Side-chain changes in a minibinder against a TNase-like domain

The target is a TNase-like domain-containing protein from Sphingomonadales.

Target sequence, possibly a single domain of the protein: MVGVWWFASQSTEAEQGWTKVTTHFALCGVGPREEGCVVDGDTVLIGVLIGAGPQKRRIRLTGFDTPELDGACDAERKLARTAKARLHRWLGQGPFEWDGGDNPPRDQYGRELRAARRIADDGSEETLAEYMIASGLAANNGWGQTPGDWCT

Starting minibinder sequence: QVVFDDDNWNSPRAKRVMRQLARRNGYGAAEAARLVADREVRRFLRKSFGGDDLVTGPFDAADRAFLQRALARLAQ

The predicted pose of the binder on its target:
């Protein structure tokens, strides 16, 4: 009985495709090149700053929505800059994991759709979505949630 | 390399760079101008290339698919 539960638990984790991410992320268009860069509060790029090398990757970090950098009002645009900086800060706190393995789901823009998490030394899980939503810089975009309206 | 920051994304210079990028990737001058005049296309290009690689990056299949849909939308 114990072995079956253990194998089932391990299989579920493997099917989610959690992989360790040690990529360094800069702010896109700022300063020296890194392998990755942050576009806004929910999108990062890998490979773009290396020029015509490997095909670029676009990753949409799932579980939350952030304001748009060119949003309709000043309040939205300000929040978007703060959310971008907050994502950059979280990514810079050290290694983390994202799901989807080698063949993640993709959206209509070709972005890889991946949830991100960090496991603390005490074994506790921090999801990026919970972190961003708790900061007041993102809205929950799960089932039954109303999309964020940053201008009202 | 050309550096775009969050404040320069919609500048005339950024638009010229985006038109040049589209031209290098096989879009005609009229198509490139129509595409880059559209705010959603500029947002897509920013999110796909970041601030400093727009000049040097080739379009991949996902870029072309989005831009073809955009051209169809803008023709209506």
């Amino acid at each position: 009985m114990v072995g079956v539960w253990w194998f089932a638990s391990q299989s579920t984790e493997a099917e989610q495709g959690w992989t360790k991410v040690t990529t360094h992320f800069a702010l896109c268009g700022v300063g020296p090149r890194e392998e990755g860069c942050v576009v806004d509060g929910d999108t990062v790029l890998i490979g773009v700053l290396i020029g015509a090398g490997p095909q670029k990757r676009r990753i949409r970090l799932t579980g939350f929505d952030t304001p748009e950098l060119d949003g309709a009002c000043d309040a939205e645009r300000k929040l978007a800059r703060t959310a971008k900086a907050r994502l950059h800060r979280w990514l810079g706190q050290g290694p983390f994991e994202w799901d989807g393995g080698d063949n993640p789901p993709r959206d209509q823009y070709g972005r890889e759709l991946r949830a991100a998490r960090r496991i603390a030394d005490d074994g506790s899980e921090e999801t990026l979505a919970e972190y961003m939503i708790a900061s007041g810089l993102a809205a929950n975009n799960g089932w039954g949630q109303t999309p964020g309206d940053w201008c009202t | 390399q050309v550096v775009f920051d969050d404040d320069n994304w919609n500048s005339p210079r950024a638009k010229r760079v985006m038109r040049q990028l589209a031209r290098r990737n096989g879009y005609g001058a009229a198509e490139a101008a129509r595409l880059v005049a559209d705010r959603e296309v500029r947002r897509f290009l920013r999110k796909s290339f970041g601030g400093d690689d727009l000049v040097t990056g080739p379009f991949d299949a996902a870029d072309r698919a989005f831009l073809q849909r955009a051209l169809a939308r803008l023709a209506q």

All structures and binding outcomes here are computational predictions, not measurements.

The first candidate carries p.Phe4Tyr, at a binder loop residue with no steady target contact. It underperforms the starting design in silico, so the start remains the incumbent, the design on which the next mutation is made. The candidate cannot be placed confidently on the target, and the contacts do not explain why an added hydroxyl matters.

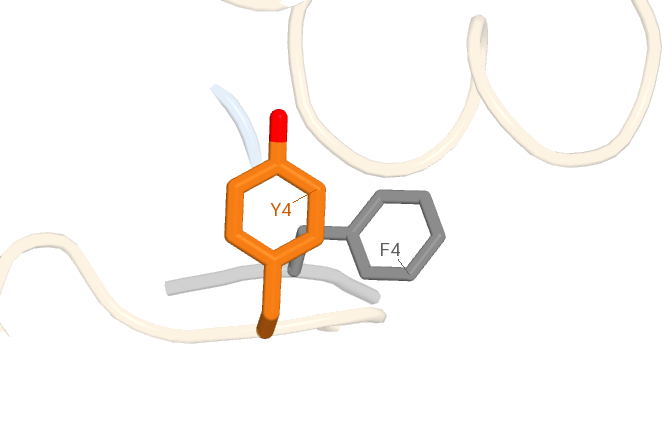
Binder mutation p.Phe4Tyr, with the old side chain gray and the new one orange; target residues, blue in close-ups, are too distant to appear here. Dashes in these pictures mark polar contacts in a single prediction; a bond that most other predictions lack is treated as absent in the text.

Next comes p.Val3Asp/p.Gly51Asp/p.Thr56Asn, all in binder loops. Val3 has no steady partner, while Gly51 grazes target Cys28 and Thr56 grazes target Ala52. The result is a large predicted loss, with no reliable binding geometry. Added negative charge or the loss of glycine's flexibility could be responsible, but the mutations cannot be judged separately.

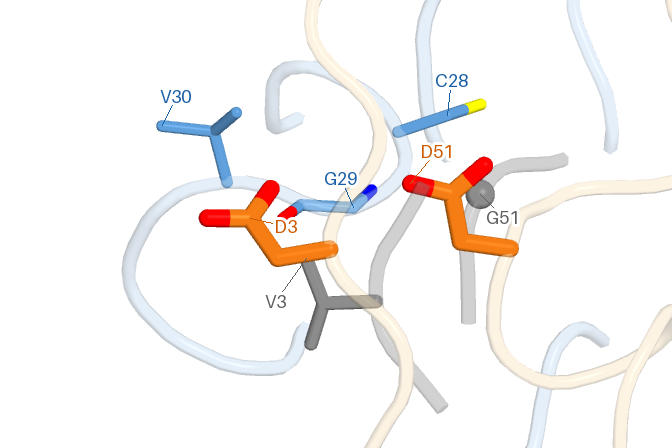
Binder mutations p.Val3Asp/p.Gly51Asp with target Cys28, Gly29 and Val30.

The candidate p.Gln1Phe/p.Ser48Asn/p.Asp60Ser changes the binder's noncontacting first residue, a helix 3 serine resting against target Arg58, and a loop aspartate that forms salt bridges with target Lys56 and Arg58. Computed binding goes down sharply, and the binder's placement becomes uncertain. Removing an acid from this basic patch is a plausible cause, though it is not tested alone.

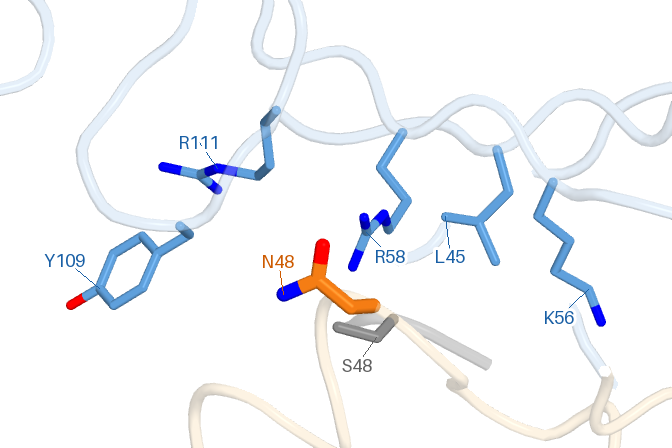
Binder mutation p.Ser48Asn with target Leu45, Lys56, Arg58, Tyr109 and Arg111.

Binder Asp63, in helix 4, also pairs with target Lys56 and Arg58. The mutation p.Asp63Trp is computed to be strongly unfavorable, and no dependable complex emerges. Tryptophan is bulky and neutral, so it probably both crowds the site and leaves those positive charges less well compensated.

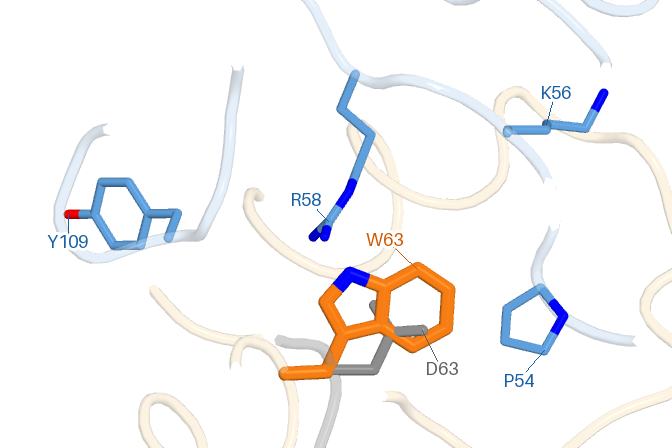
Binder mutation p.Asp63Trp with target Pro54, Lys56, Arg58 and Tyr109.

In binder helix 3, p.Phe44Ile replaces a ring that lies against target Tyr109. This is predicted to weaken binding greatly. The new contacts cannot be read with confidence, but isoleucine is also hydrophobic, which suggests that the flat shape and reach of phenylalanine are what suit the target's tyrosine.

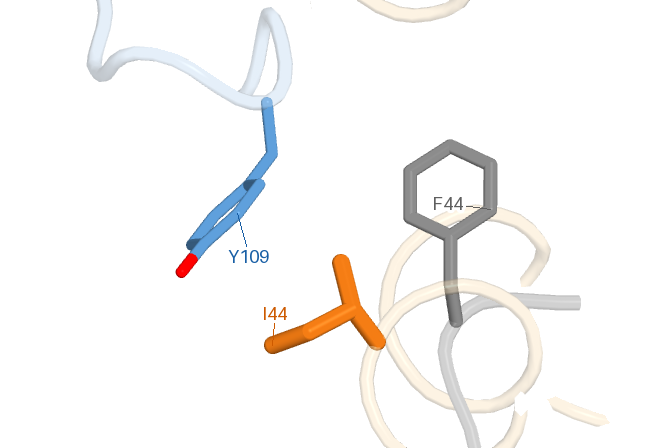
Binder mutation p.Phe44Ile beside target Tyr109.

With p.Gln1Glu, an amide at the binder's N-terminus, lacking any lasting target contact, becomes an acid of similar size. Computed binding goes down, and the docking is uncertain. The added charge may matter, but no lost contact accounts for the result.

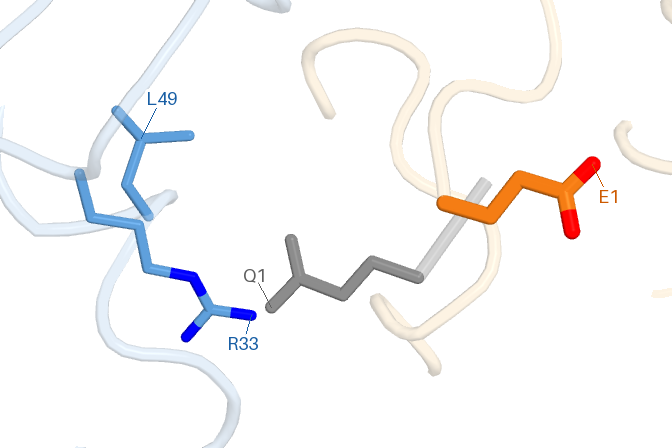
Binder mutation p.Gln1Glu with target Arg33 and Leu49.

The mutation p.Phe4Ile puts a branched aliphatic side chain in place of the binder's noncontacting loop phenylalanine. It gives a predicted loss. Ile4 makes no steady target contact either. Since tyrosine also falls short here, phenylalanine may help shape the binder itself, although the interface offers no explanation.

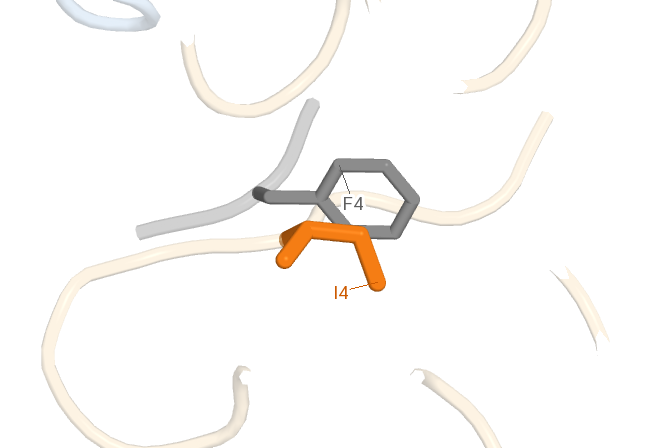
Binder mutation p.Phe4Ile, with no target residue near enough to draw.

Binder Phe49, in the loop after helix 3, leans on target Lys56, and p.Phe49Trp enlarges its ring system. The candidate underperforms the incumbent in silico. Trp49 still lies against the same lysine, so the extra bulk finds no new partner and may be harder to accommodate.

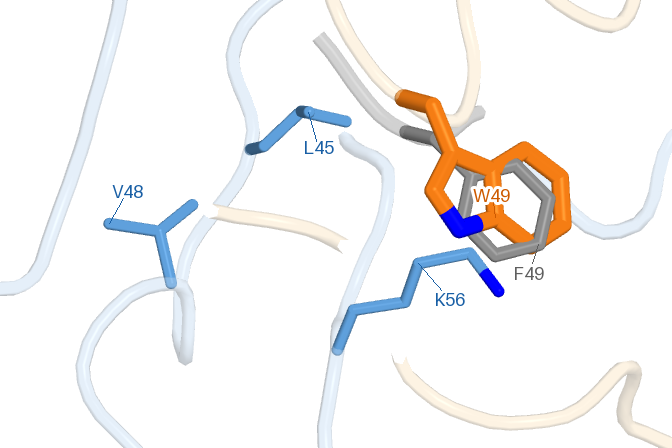
Binder mutation p.Phe49Trp with target Leu45, Val48 and Lys56.

At the same position, p.Phe49Ile exchanges the ring touching target Lys56 for a smaller, branched side chain. The predicted loss is large, and the complex is no longer well defined. As tryptophan costs less, an aromatic face may be useful here, either against the lysine or in supporting the binder's loop.

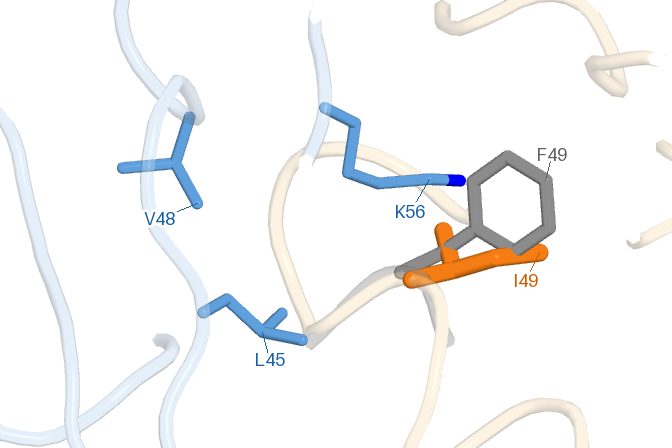
Binder mutation p.Phe49Ile with target Leu45, Val48 and Lys56.

One residue along, p.Gly50Asn adds a side chain to a binder glycine that only brushes target Cys28 and Leu45. It is computed to be highly unfavorable and yields no trustworthy placement. Glycine permits tight turns and close backbone approach, and asparagine may interfere with either.

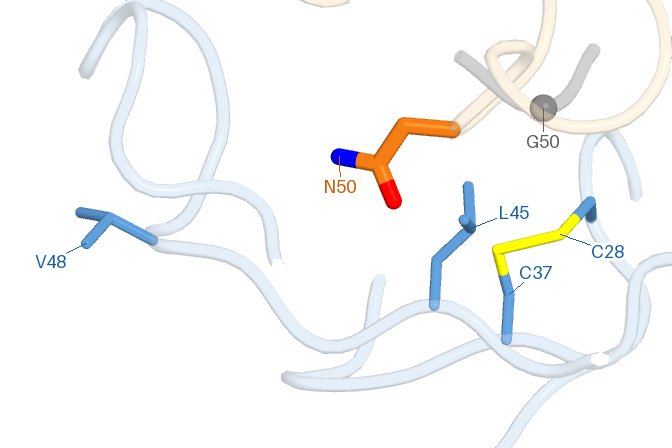
Binder mutation p.Gly50Asn with target Cys28, Cys37, Leu45 and Val48.

In binder helix 4, p.Ala62Val enlarges a residue that just reaches target Arg58, Tyr109 and Gly110. Computed binding goes up, and this candidate becomes the incumbent. Val62 sits against target Arg58, probably filling space that alanine leaves open. Elsewhere, binder Glu40 gains a hydrogen bond to target Tyr109, and binder Ser48 bonds to target Lys56 through both backbone and side chain. That lysine loses its packing with binder Phe49 and its salt bridge with binder Asp60, so the benefit may partly reflect a resettling of the interface.

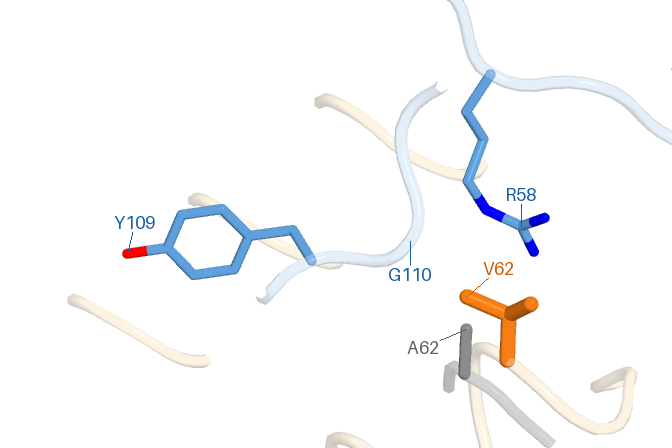
Binder mutation p.Ala62Val with target Arg58, Tyr109 and Gly110.

With Val62 carried forward, the next candidate is p.Ser48Phe/p.Phe66Tyr/p.Arg69Met. Binder Ser48 hydrogen-bonds to target Lys56 and Arg58; in helix 4, binder Phe66 meets target Tyr109 and binder Arg69 bonds to the backbone of target Gln108. The combination is predicted to weaken binding severely, leaving the arrangement unresolved. Lost hydrogen bonds and crowding at position 48 are possible reasons, but neither is isolated.

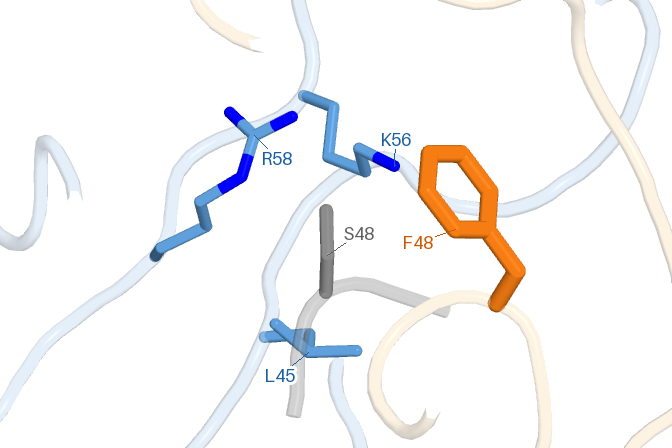
Binder mutation p.Ser48Phe with target Leu45, Lys56 and Arg58.

The set p.Asp6Phe/p.Trp9Phe/p.Asp63Glu alters the binder's first loop and helix 4. Asp6 lies against target Leu69 and Arg81 and forms a salt bridge with target Lys84. Binder Trp9 has no steady partner, and binder Asp63 pairs with target Lys56 and Arg58. Computed binding drops steeply, without a credible docked model. Glutamate keeps the charge but may be too long, and either loop mutation could also contribute.

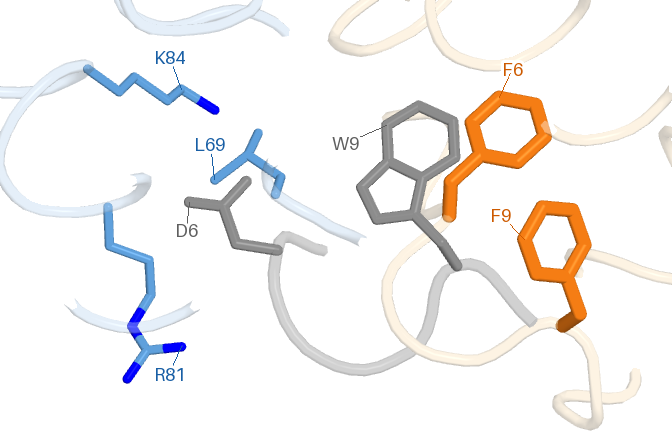
Binder mutations p.Asp6Phe/p.Trp9Phe with target Leu69, Arg81 and Lys84.

The candidate p.Phe44Met/p.Arg46Phe/p.Gly50Phe spans binder helix 3 and the following loop. Phe44 contacts target Tyr109, and Gly50 skims target Cys28, Val39 and Leu45. Binder Arg46 hydrogen-bonds to the target's Val39 backbone, pairs with its Asp40 and touches its Leu69, while lying near its like-charged Lys84. The candidate underperforms by a wide margin in silico, and its contacts are uncertain. It removes a ring, a charge and a glycine together, any of which might be costly.

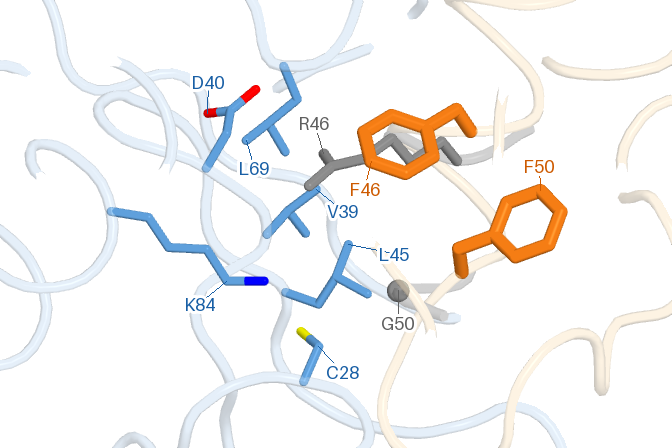
Binder mutations p.Arg46Phe/p.Gly50Phe with target Cys28, Val39, Asp40, Leu45, Leu69 and Lys84.

On its own, p.Arg46Val shortens the binder side chain that engages target Val39, Asp40 and Leu69. A large predicted loss follows. Val46 makes only glancing contact with target Val39, binder Ser48 loses a hydrogen bond to target Lys56, and binder Trp9 settles against target Asp70. In this design, arginine's reach and polar bonds apparently outweigh any repulsion from target Lys84.

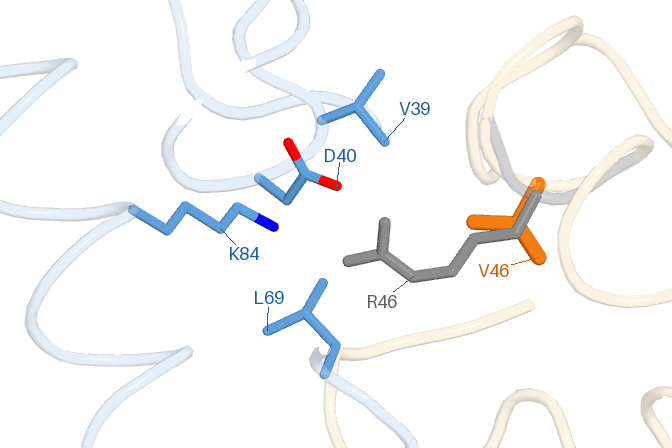
Binder mutation p.Arg46Val with target Val39, Asp40, Leu69 and Lys84.

Next is p.Ala29Pro/p.Arg39Pro/p.Val62Ala. Binder Ala29, in helix 2, has no steady target contact; binder Arg39, in helix 3, holds target Asp70 by a salt bridge and a hydrogen bond to its backbone; and binder Val62 rests on target Arg58. The set is computed to be unfavorable. Neither proline engages the target, and Ala62 returns to marginal contact. Again binder Trp9 meets target Asp70, and binder Ser48 loses a bond to target Lys56. Lost contacts and proline's tendency to disrupt helices may share the blame.

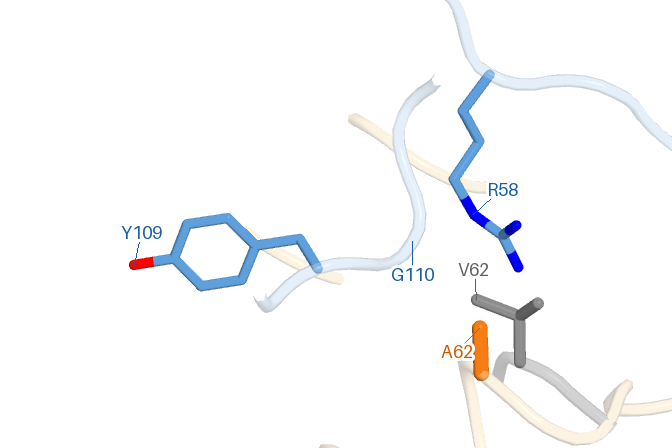
Binder mutation p.Val62Ala with target Arg58, Tyr109 and Gly110.

The candidate p.Gln1Tyr/p.Asp6Phe/p.Arg43Tyr replaces polar residues with aromatics. Binder Gln1 has no steady partner, and binder Asp6 contacts target Leu69, Arg81 and Lys84. Binder Arg43, in helix 3, lies against target Glu68 and pairs with target Asp70. The candidate outperforms the incumbent in silico and replaces it, with all three mutations carried forward.

Tyr1 still has no steady partner, Phe6 now rests on target Cys28 and Gly29, and Tyr43 joins the rings around target Tyr109. Binder Asp7 switches its salt bridge from target Arg81 to target Lys84 while lying against the arginine. Binder Lys47 trades packing on target Val39 for a hydrogen bond to target Thr43, and binder Ser48 loses a bond to target Lys56. The new aromatic packing may explain the predicted gain, but no single mutation can be credited, and p.Asp6Phe also belongs to an earlier unfavorable set.

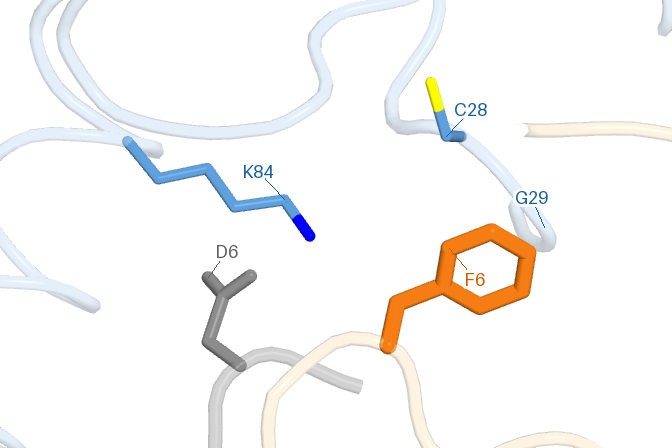
Binder mutation p.Asp6Phe with target Cys28, Gly29 and Lys84.

In p.Phe6Asp/p.Ser48Thr/p.Gly51Asp, the binder residues replaced are a ring on target Cys28 and Gly29, a serine bonded to target Lys56 and Arg58, and a glycine grazing target Val48. Computed binding goes far down, with no reliable orientation. The missing ring or threonine's branching could matter. So could p.Gly51Asp, which appears in an earlier large predicted loss but never alone.

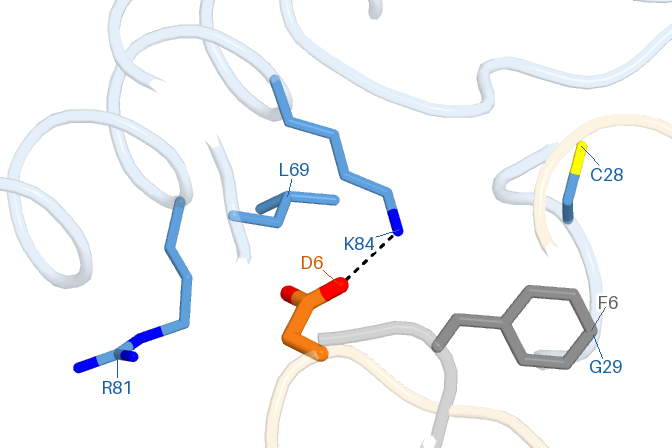
Binder mutation p.Phe6Asp with target Cys28, Gly29, Leu69, Arg81 and Lys84.

The mutation p.Phe49Tyr adds a hydroxyl to a binder loop residue that now only brushes target Leu45 and Lys56. It is predicted to weaken binding. Tyr49 keeps the same faint contacts, which leave the result unexplained; the polar group may simply suit its surroundings less well.

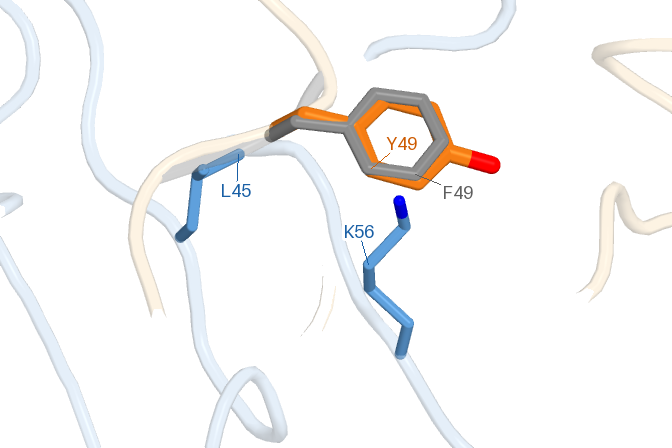
Binder mutation p.Phe49Tyr with target Leu45 and Lys56.

The best design overall is therefore p.Gln1Tyr/p.Asp6Phe/p.Arg43Tyr/p.Ala62Val, which has a confidently modelled interface and a large predicted gain over the start.

Final sequence: YVVFDFDNWNSPRAKRVMRQLARRNGYGAAEAARLVADREVRYFLRKSFGGDDLVTGPFDAVDRAFLQRALARLAQ

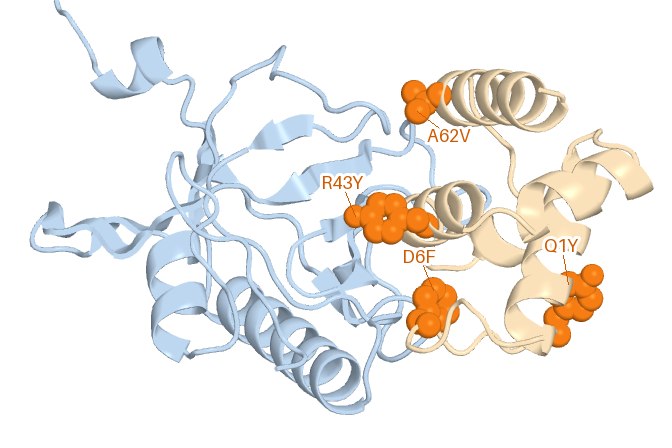
The final complex, with the target pale blue, the binder pale orange and side chains that differ from the start as orange spheres.

Against this target, the predictions favor aromatic packing surrounded by complementary charges. Binder Tyr43, Phe44 and Phe66 gather around target Tyr109, joined by binder Glu40, while binder Phe6 covers target Cys28 and Gly29. Target Arg58 is matched by a compact hydrophobic valine at binder position 62, aspartates at 60 and 63, and a small hydrogen-bonding serine at 48.

The target's acids take long, basic side chains in the models: binder Arg39 pairs with target Asp70, and binder Lys47 with target Asp40, Asp42 and Glu68, despite the nearby target Arg111. Binder Arg46 is strongly preferred to valine where tested, although it is not among the final design's main contacts. Acids in the binder's loops complete the pattern, with Asp7, Asp52 and Asp53 pairing with target Lys84, Arg33 and Lys56, respectively. The backbones also meet, with binder Gly50 bonded to target Gly29, and binder Asp52 and Asp53 to target Val48.

The predictions argue against isoleucine at binder position 44, tryptophan at 63 and a side chain at 50. They also prefer phenylalanine at binder positions 4 and 49 to every replacement tried, so a residue with little target contact should not be assumed free to change.